The target is a DUF4890 domain-containing protein from Sphingobacteriaceae.

Target sequence: MKKLFYTLIFVVIGFTASYAQTAPGKYDKVVAAEVAKLDAIVKITEDQKPKLAALELDRQTRRGEMKALGENATDEQKASMKQWYKDYEAKVAAILTPEQFKTYKEAKAKEKAEAEAKKAAAKQ

Starting binder: SARMIRIITITRLIRITRELIDYLEERIKKDPDDAMAKSLLSDSYSAEKSLEAMLAIVKAEDTPEVAQAADDLIEIAEILIENTQDALGL

Predicted starting complex, target first:
């Protein structure tokens, strides 16, 4: 059981390292890690991979843009950023099939539940 | 040693990630419509899980493959934490 768990983690990290070597940039390893995680969860197709990578790059770049604007961000810029994040799951759903999107949402809920369970156990 | 430095670094990154999770959960409690905070929280849960798994692996094995995987994850986690702090104005 522990060996299978370690194998799964190494597979995700190994795919990330391989992908990142072909597309160097500030966020390349982060984007590759997200695509590899999605592939492990929902088995995405080769056509879906570049679309999900582009979406993840946009998501990470927008966080960096908030820092660059900093105290100078207008109310309109802040509102546009909030709206982009509200639309984010619709963007993911547009790339995935309905079955893949259901599995994706279930995996996110499981990660949240696992984190909550760990916090509860640590308090005991 | 390089292995001990990795263990110390991963342990520190876990602590920072847990602090970000606590902050984000409180922020979402006060504003349940904060879609950016929800996105950041989801990233933080995933990062904590990956860092904890890597810490266990680094403690169990001292091979060049484990060392490279740990260094890659540390780099990814540091970028994600920085972007999360930047988005939150921390």
């Amino acid at each position: 059981m522990k060996k299978l768990f370690y194998t799964l983690i190494f597979v995700v990290i190994g795919f990330t390292a391989s992908y990142a070597q072909t597309a160097p940039g500030k966020y390349d390893k982060v984007v590759a890690a997200e695509v590899a995680k999605l592939d492990a969860i929902v088995k995405i197709t080769e056509d879906q991979k570049p679309k999900l990578a582009a979406l993840e790059l946009d998501r990470q770049t927008r966080r960096g843009e908030m820092k660059a604007l900093g105290e100078n961000a207008t109310d309109e810029q802040k509102a546009s950023m909030k709206q982009w994040y509200k639309d984010y799951e619709a963007k993911v759903a547009a790339i995935l099939t309905p079955e893949q999107f259901k599995t994706y949402k279930e995996a996110k809920a499981k990660e949240k539940a696992e984190a909550e369970a760990k916090k509860a156990a640590a308090k005991q | 040693s390089a292995r001990m430095i990795r263990i110390i670094t991963i342990t520190r990154l876990i602590r920072i990630t847990r602090e970000l999770i606590d902050y984000l959960e409180e922020r979402i409690k006060k504003d349940p419509d904060d879609a950016m905070a929800k996105s950041l929280l989801s990233d933080s849960y995933s990062a904590e899980k990956s860092l904890e798994a890597m810490l266990a692996i680094v403690k169990a094995e001292d091979t060049p493959e484990v060392a490279q995987a740990a260094d890659d994850l540390i780099e990814i986690a540091e970028i994600l934490i920085e972007n999360t702090q930047d988005a939150l104005g921390l």

Every structure and binding outcome here is computed, not measured.

Q: What does A35R+M36F+A87Q do to the starting binder?

A: Predicted binding is greatly reduced. Originally, binder Ala35 rests against target Tyr85 and Lys86, Met36 against Tyr85, and Ala87 against Arg63. The mutant cannot be placed reliably, so its contacts are unknown. Extra bulk, or positive charge near Lys86, may be responsible.

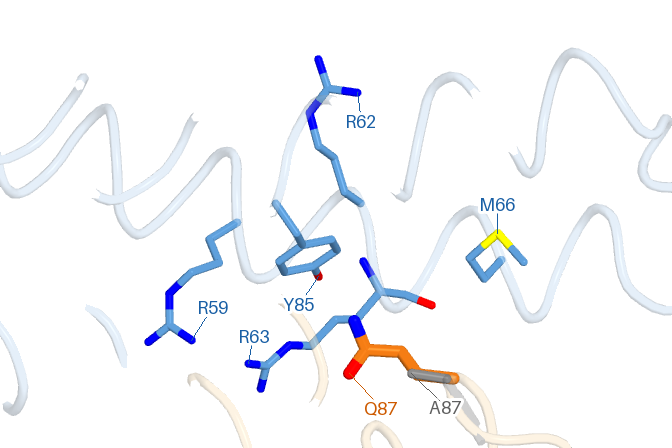
A87Q laid onto the starting pose near target Arg63, Met66 and Tyr85, with the old side chain gray, the new one orange and target residues blue. The close-ups each come from a single predicted structure, whose polar contacts are dashed; the text follows the consensus of the predictions, so the two can differ.

Q: How does E65W+E75L+E82D fare?

A: It reduces predicted binding. Binder Leu75 still touches target Lys29 but cannot keep glutamate's salt bridge, and the shorter Asp82 loses the bridge to target Lys67. Trp65 finds no stable contact. Lost charge pairing is a likely cause.

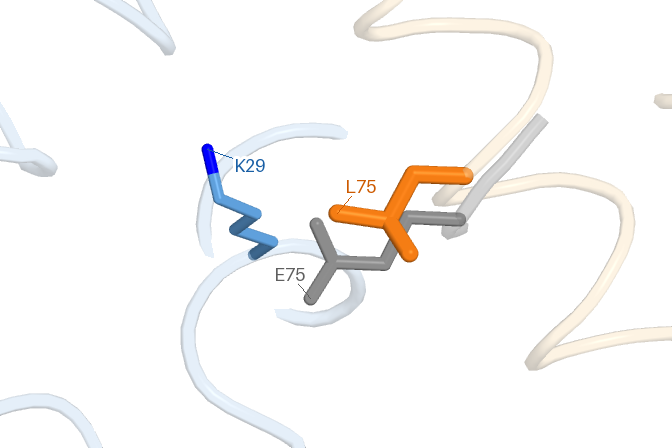
E75L beside target Lys29.

Q: What about S39G+I79E+L80Q?

A: Predicted binding is reduced. Binder Gly39 gives up serine's hydrogen bond to target Arg59 and its packing on Tyr85. Binder Ile79 and Leu80 both lay against target Val30, with Ile79 also reaching Tyr27. Glu79 keeps only Val30, and Gln80 merely grazes it. Polar side chains may suit this hydrophobic patch poorly.

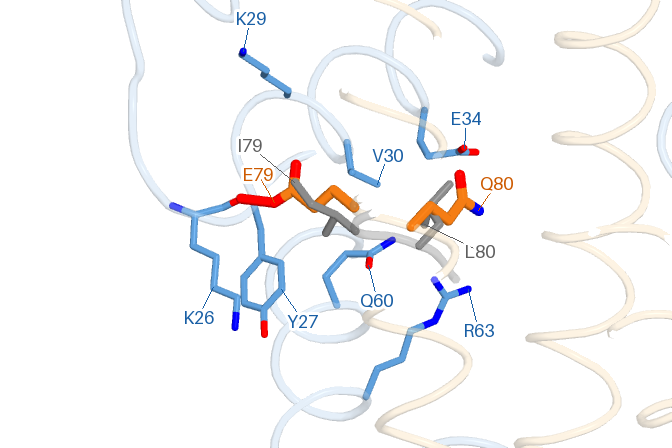
I79E and L80Q near target Tyr27, Val30, Glu34 and Arg63.

Q: Does V66G make a difference?

A: Predicted binding is essentially unchanged. Binder Val66, in helix 3, loses its packing on target Phe10, while binder Asn83 gains a hydrogen bond to target Tyr27. The Phe10 contact seems dispensable. The starting binder remains the best design so far.

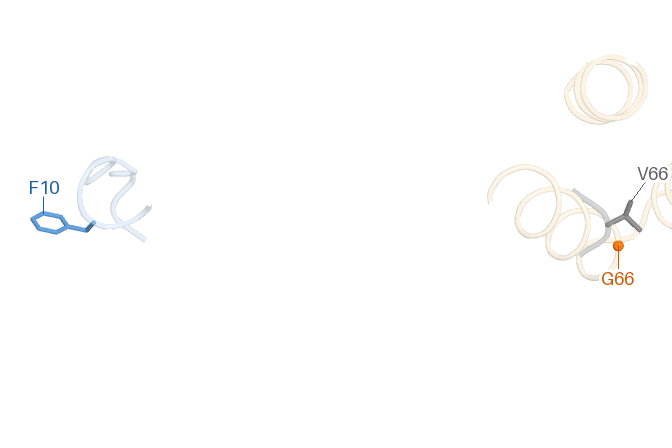
V66G beside target Phe10.

Q: What happens with M54Q+N83Q?

A: Predicted binding is improved, and this mutant becomes the best design so far. Binder Asn83 hydrogen-bonded to target Gln60 and lay against Tyr27 and Arg63. The longer Gln83 lets go of Tyr27 and the Gln60 backbone but bonds to both Gln60 and Arg63. Binder Met36 and Ser39 also engage Arg63. Better anchoring there may explain the gain, although Gln54, which has no stable target contact, could contribute.

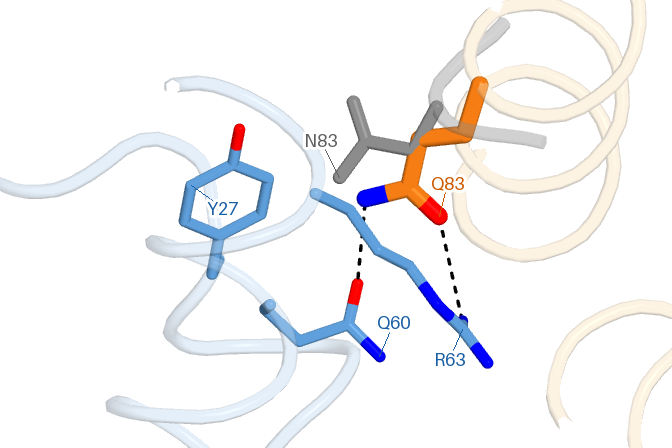
N83Q among target Tyr27, Gln60 and Arg63.

Q: What does Q83V do to that design?

A: This substitution greatly reduces predicted binding. Binder Val83 still rests on target Arg63, but its side chain cannot hydrogen-bond to Gln60 or Arg63. The binder shifts, and the recently gained Arg63 contacts of its Met36 and Ser39 disappear. An amide here apparently helps hold the whole arrangement.

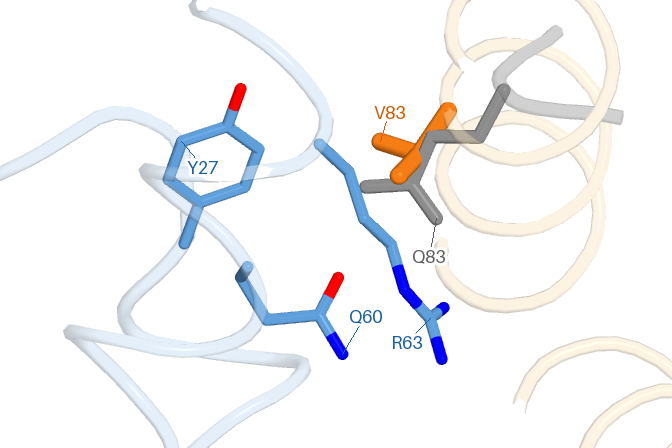
Q83V among target Tyr27, Gln60 and Arg63.

Q: How does T17V+A35E+E65Q compare with the best design so far?

A: It improves predicted binding, and all three substitutions are carried forward. Binder Glu35 lies against target Tyr85 and Lys86 just as alanine did, and positions 17 and 65 make no lasting target contact before or after. The contacts do not explain the gain, though an acid near lysine may be favorable.

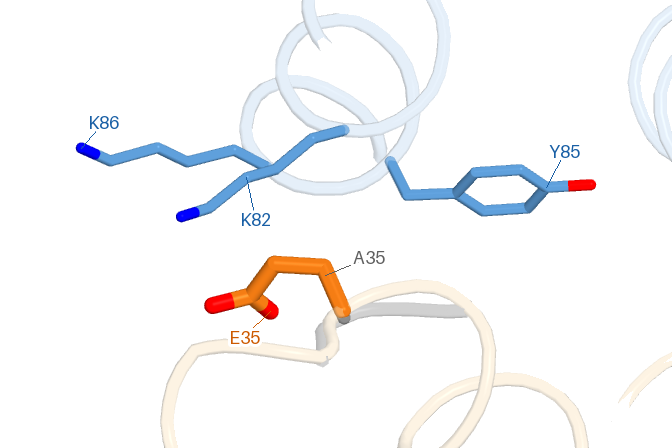
A35E near target Lys82, Tyr85 and Lys86.

Q: What follows from S46Q+E75D?

A: Predicted binding is sharply reduced. Binder Gln46 keeps serine's hydrogen bond to target Lys37 and adds one to Glu111. Binder Asp75 keeps the salt bridge to target Lys29 but loses the packing there. Binder Asp43 also ends up near target Glu34, a like charge. That repulsion and the lost packing may outweigh the new bonding.

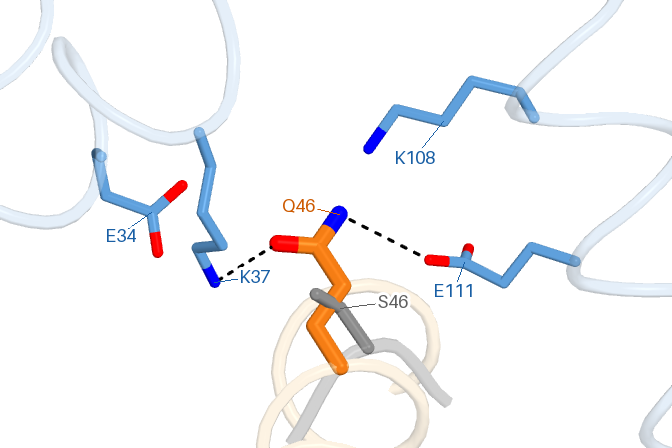
S46Q near target Glu34, Lys37, Lys108 and Glu111.

Q: And S42E on its own?

A: It leaves predicted binding about the same and is not kept. Binder Ser42 hydrogen-bonded to target Lys108. Glu42 forms a salt bridge and packs there instead, but also approaches target Glu89, so attraction and repulsion may cancel.

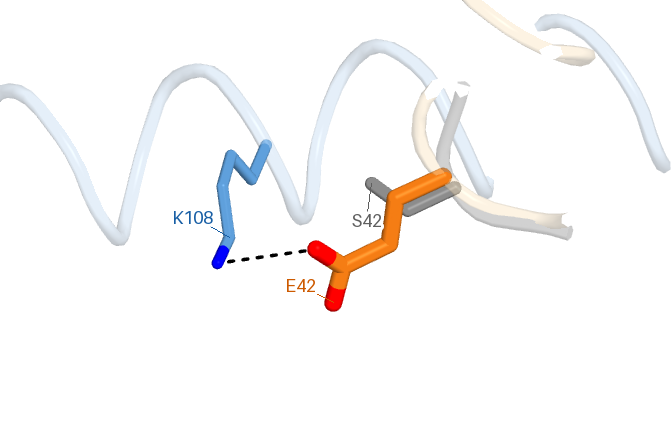
S42E beside target Lys108.

Q: What is the effect of E35R+Q68R?

A: Predicted binding is reduced. Binder Arg35 touches target Tyr85 and Lys86 as glutamate did, while Arg68 loses glutamine's faint contact with target Lys29. With packing so similar, added positive charge facing a lysine-rich surface is a plausible cause.

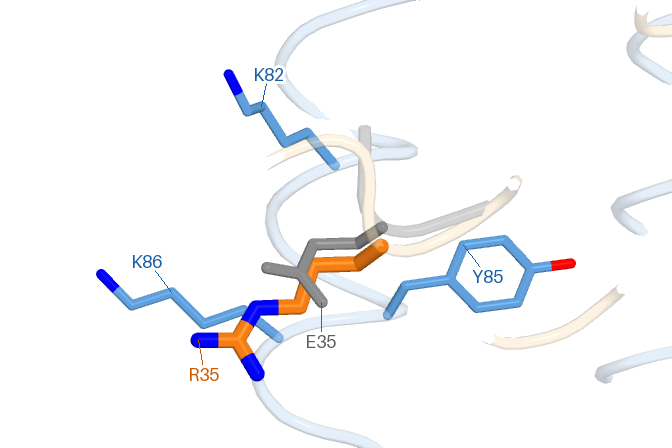
E35R near target Lys82, Tyr85 and Lys86.

Q: How does E25N+S39R+E82L turn out?

A: Predicted binding is reduced by a wide margin, and no dependable complex emerges. The mutant removes binder Glu25 and Glu82, which paired with target Lys119 and Lys67. It also puts arginine where binder Ser39 hydrogen-bonded to target Arg59 and Arg63. All three substitutions could work against the target's positive charge.

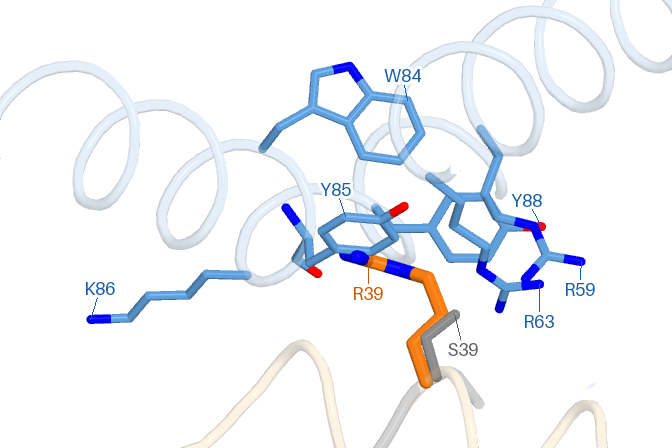
S39R laid onto the earlier design's pose near target Arg59, Arg63, Tyr85 and Tyr88.

Q: What comes of D33Y+S46Y?

A: Predicted binding is greatly reduced. In a binder loop, Asp33 formed a salt bridge with target Lys82, which Tyr33 only brushes. Binder Tyr46 trades serine's hydrogen bond to target Lys37 for packing against Lys37 and Glu111. Both larger residues tested at 46 appear in much poorer mutants, hinting at limited room, but neither is tested alone.

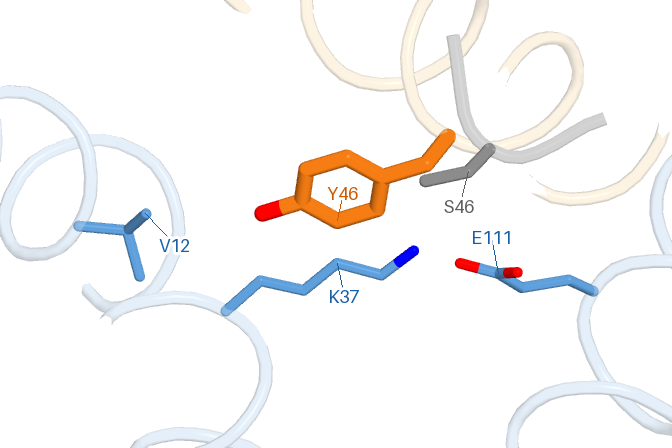
S46Y near target Val12, Lys37 and Glu111.

Q: Where does M36I+D72Q+E82N lead?

A: To reduced predicted binding. Binder Ile36 lies against target Met66 and Tyr85, as methionine did. The neutral Gln72 and Asn82, however, lose their packing and salt bridges with target Lys29 and Lys67 respectively, which seems the likelier cause.

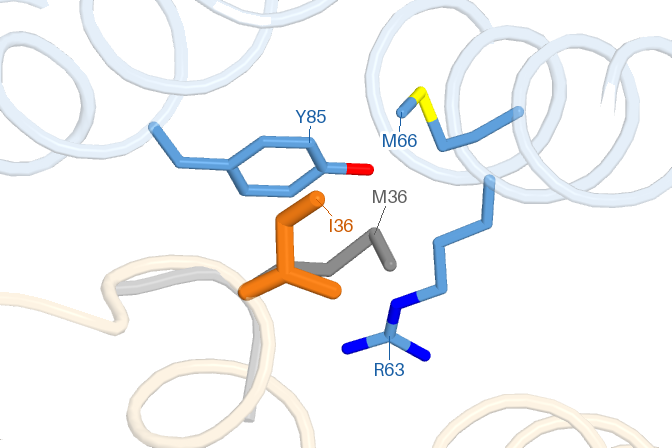
M36I near target Arg63, Met66 and Tyr85.

Q: What does L40G+K49E do?

A: It reduces predicted binding severely. Binder Gly40 has no side chain to replace leucine's packing on target Arg63, and glycine can loosen a helix. Binder Lys49 paired with target Glu114, whereas Glu49 faces the like charges of Glu111 and Glu114. This acidic part of the target appears to prefer a positive partner.

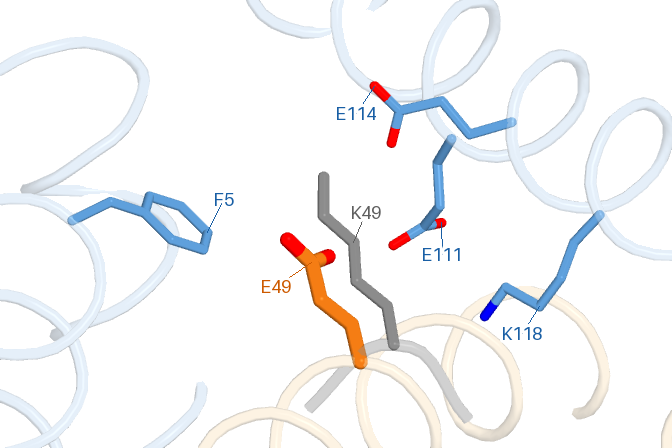
K49E near target Glu111, Glu114 and Lys118.

Q: What about S39D?

A: Predicted binding is improved, giving a new best design so far. Binder Asp39 replaces serine's hydrogen bonds to target Arg59 and Arg63 with salt bridges and still rests on Tyr85. A compact acid seems well matched to these arginines, consistent with the poorer mutants carrying glycine or arginine here.

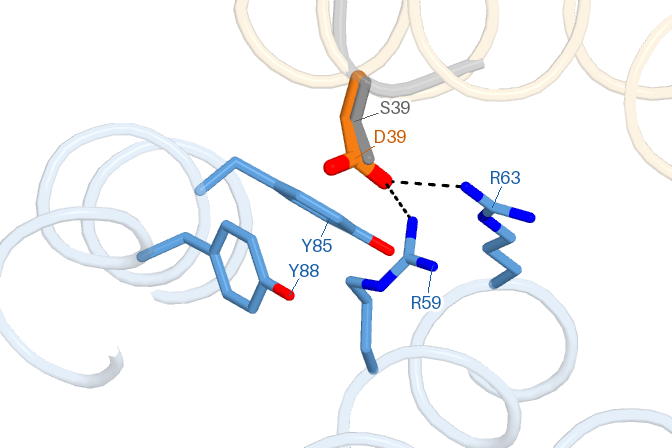
S39D among target Arg59, Arg63, Tyr85 and Tyr88.

Q: How does E25Q+L40I+D43G compare?

A: Predicted binding is much reduced, and the binder shifts on the target. Binder Gly43 loses aspartate's salt bridges to target Arg59 and Arg63, and Ile40 only skims Arg63, where leucine packed. Binder Gln25 keeps a hydrogen bond to target Lys119 in place of a salt bridge. A weaker hold on the arginines probably matters, though no substitution is isolated.

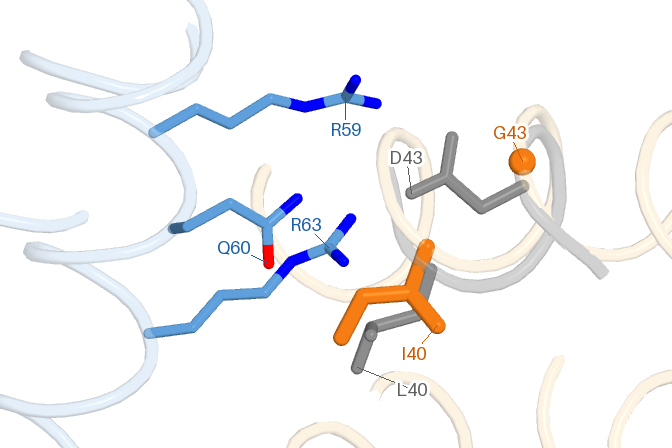
D43G and L40I near target Arg59, Gln60 and Arg63.

Q: Which design is best overall?

A: The one carrying T17V+A35E+S39D+M54Q+E65Q+N83Q. Its predicted binding is greatly improved over the start, and its interface is modelled with confidence.

Final binder: SARMIRIITITRLIRIVRELIDYLEERIKKDPDDEMAKDLLSDSYSAEKSLEAQLAIVKAEDTPQVAQAADDLIEIAEILIEQTQDALGL

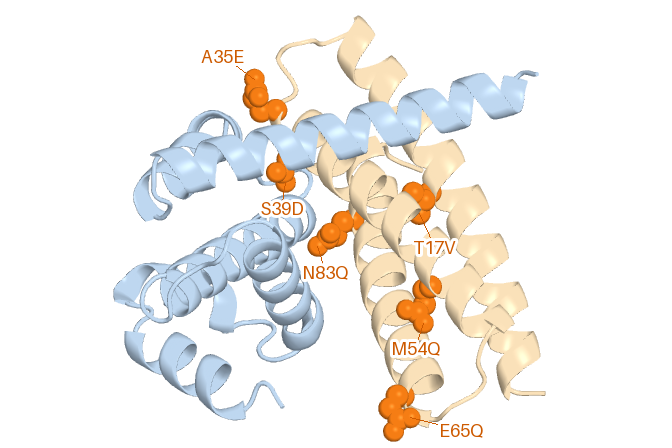
The whole final complex, with the target pale blue, the binder pale orange and side chains that differ from the start as orange spheres.

Q: What does this target want from a binder?

A: The predictions favor a close, largely acidic fit around target Arg59, Gln60 and Arg63. Single substitutions give the clearest support to aspartate at binder position 39 and hydrogen-bonding glutamine over valine at 83. Combined substitutions suggest keeping binder Asp43 and Leu40 alongside them.

Farther out, the favored design places binder acids against target lysines: Glu25 at Lys119, Asp72 and Glu75 at Lys29, and Glu82 at Lys67, where glutamate's length seems useful. It keeps a positive binder Lys49 opposite target Glu114, a small Ser46 at target Lys37, and a hydrophobic Ile79 on target Tyr27 and Val30.

The predictions argue against arginine at binder positions 35 and 39, larger side chains at 46, glycine at 39, 40 or 43, and neutralizing the paired acids, though these warnings all come from combined substitutions. Extra acid is not always a gain: near the target's own glutamates, as at binder positions 42 and 49, it brings no predicted benefit.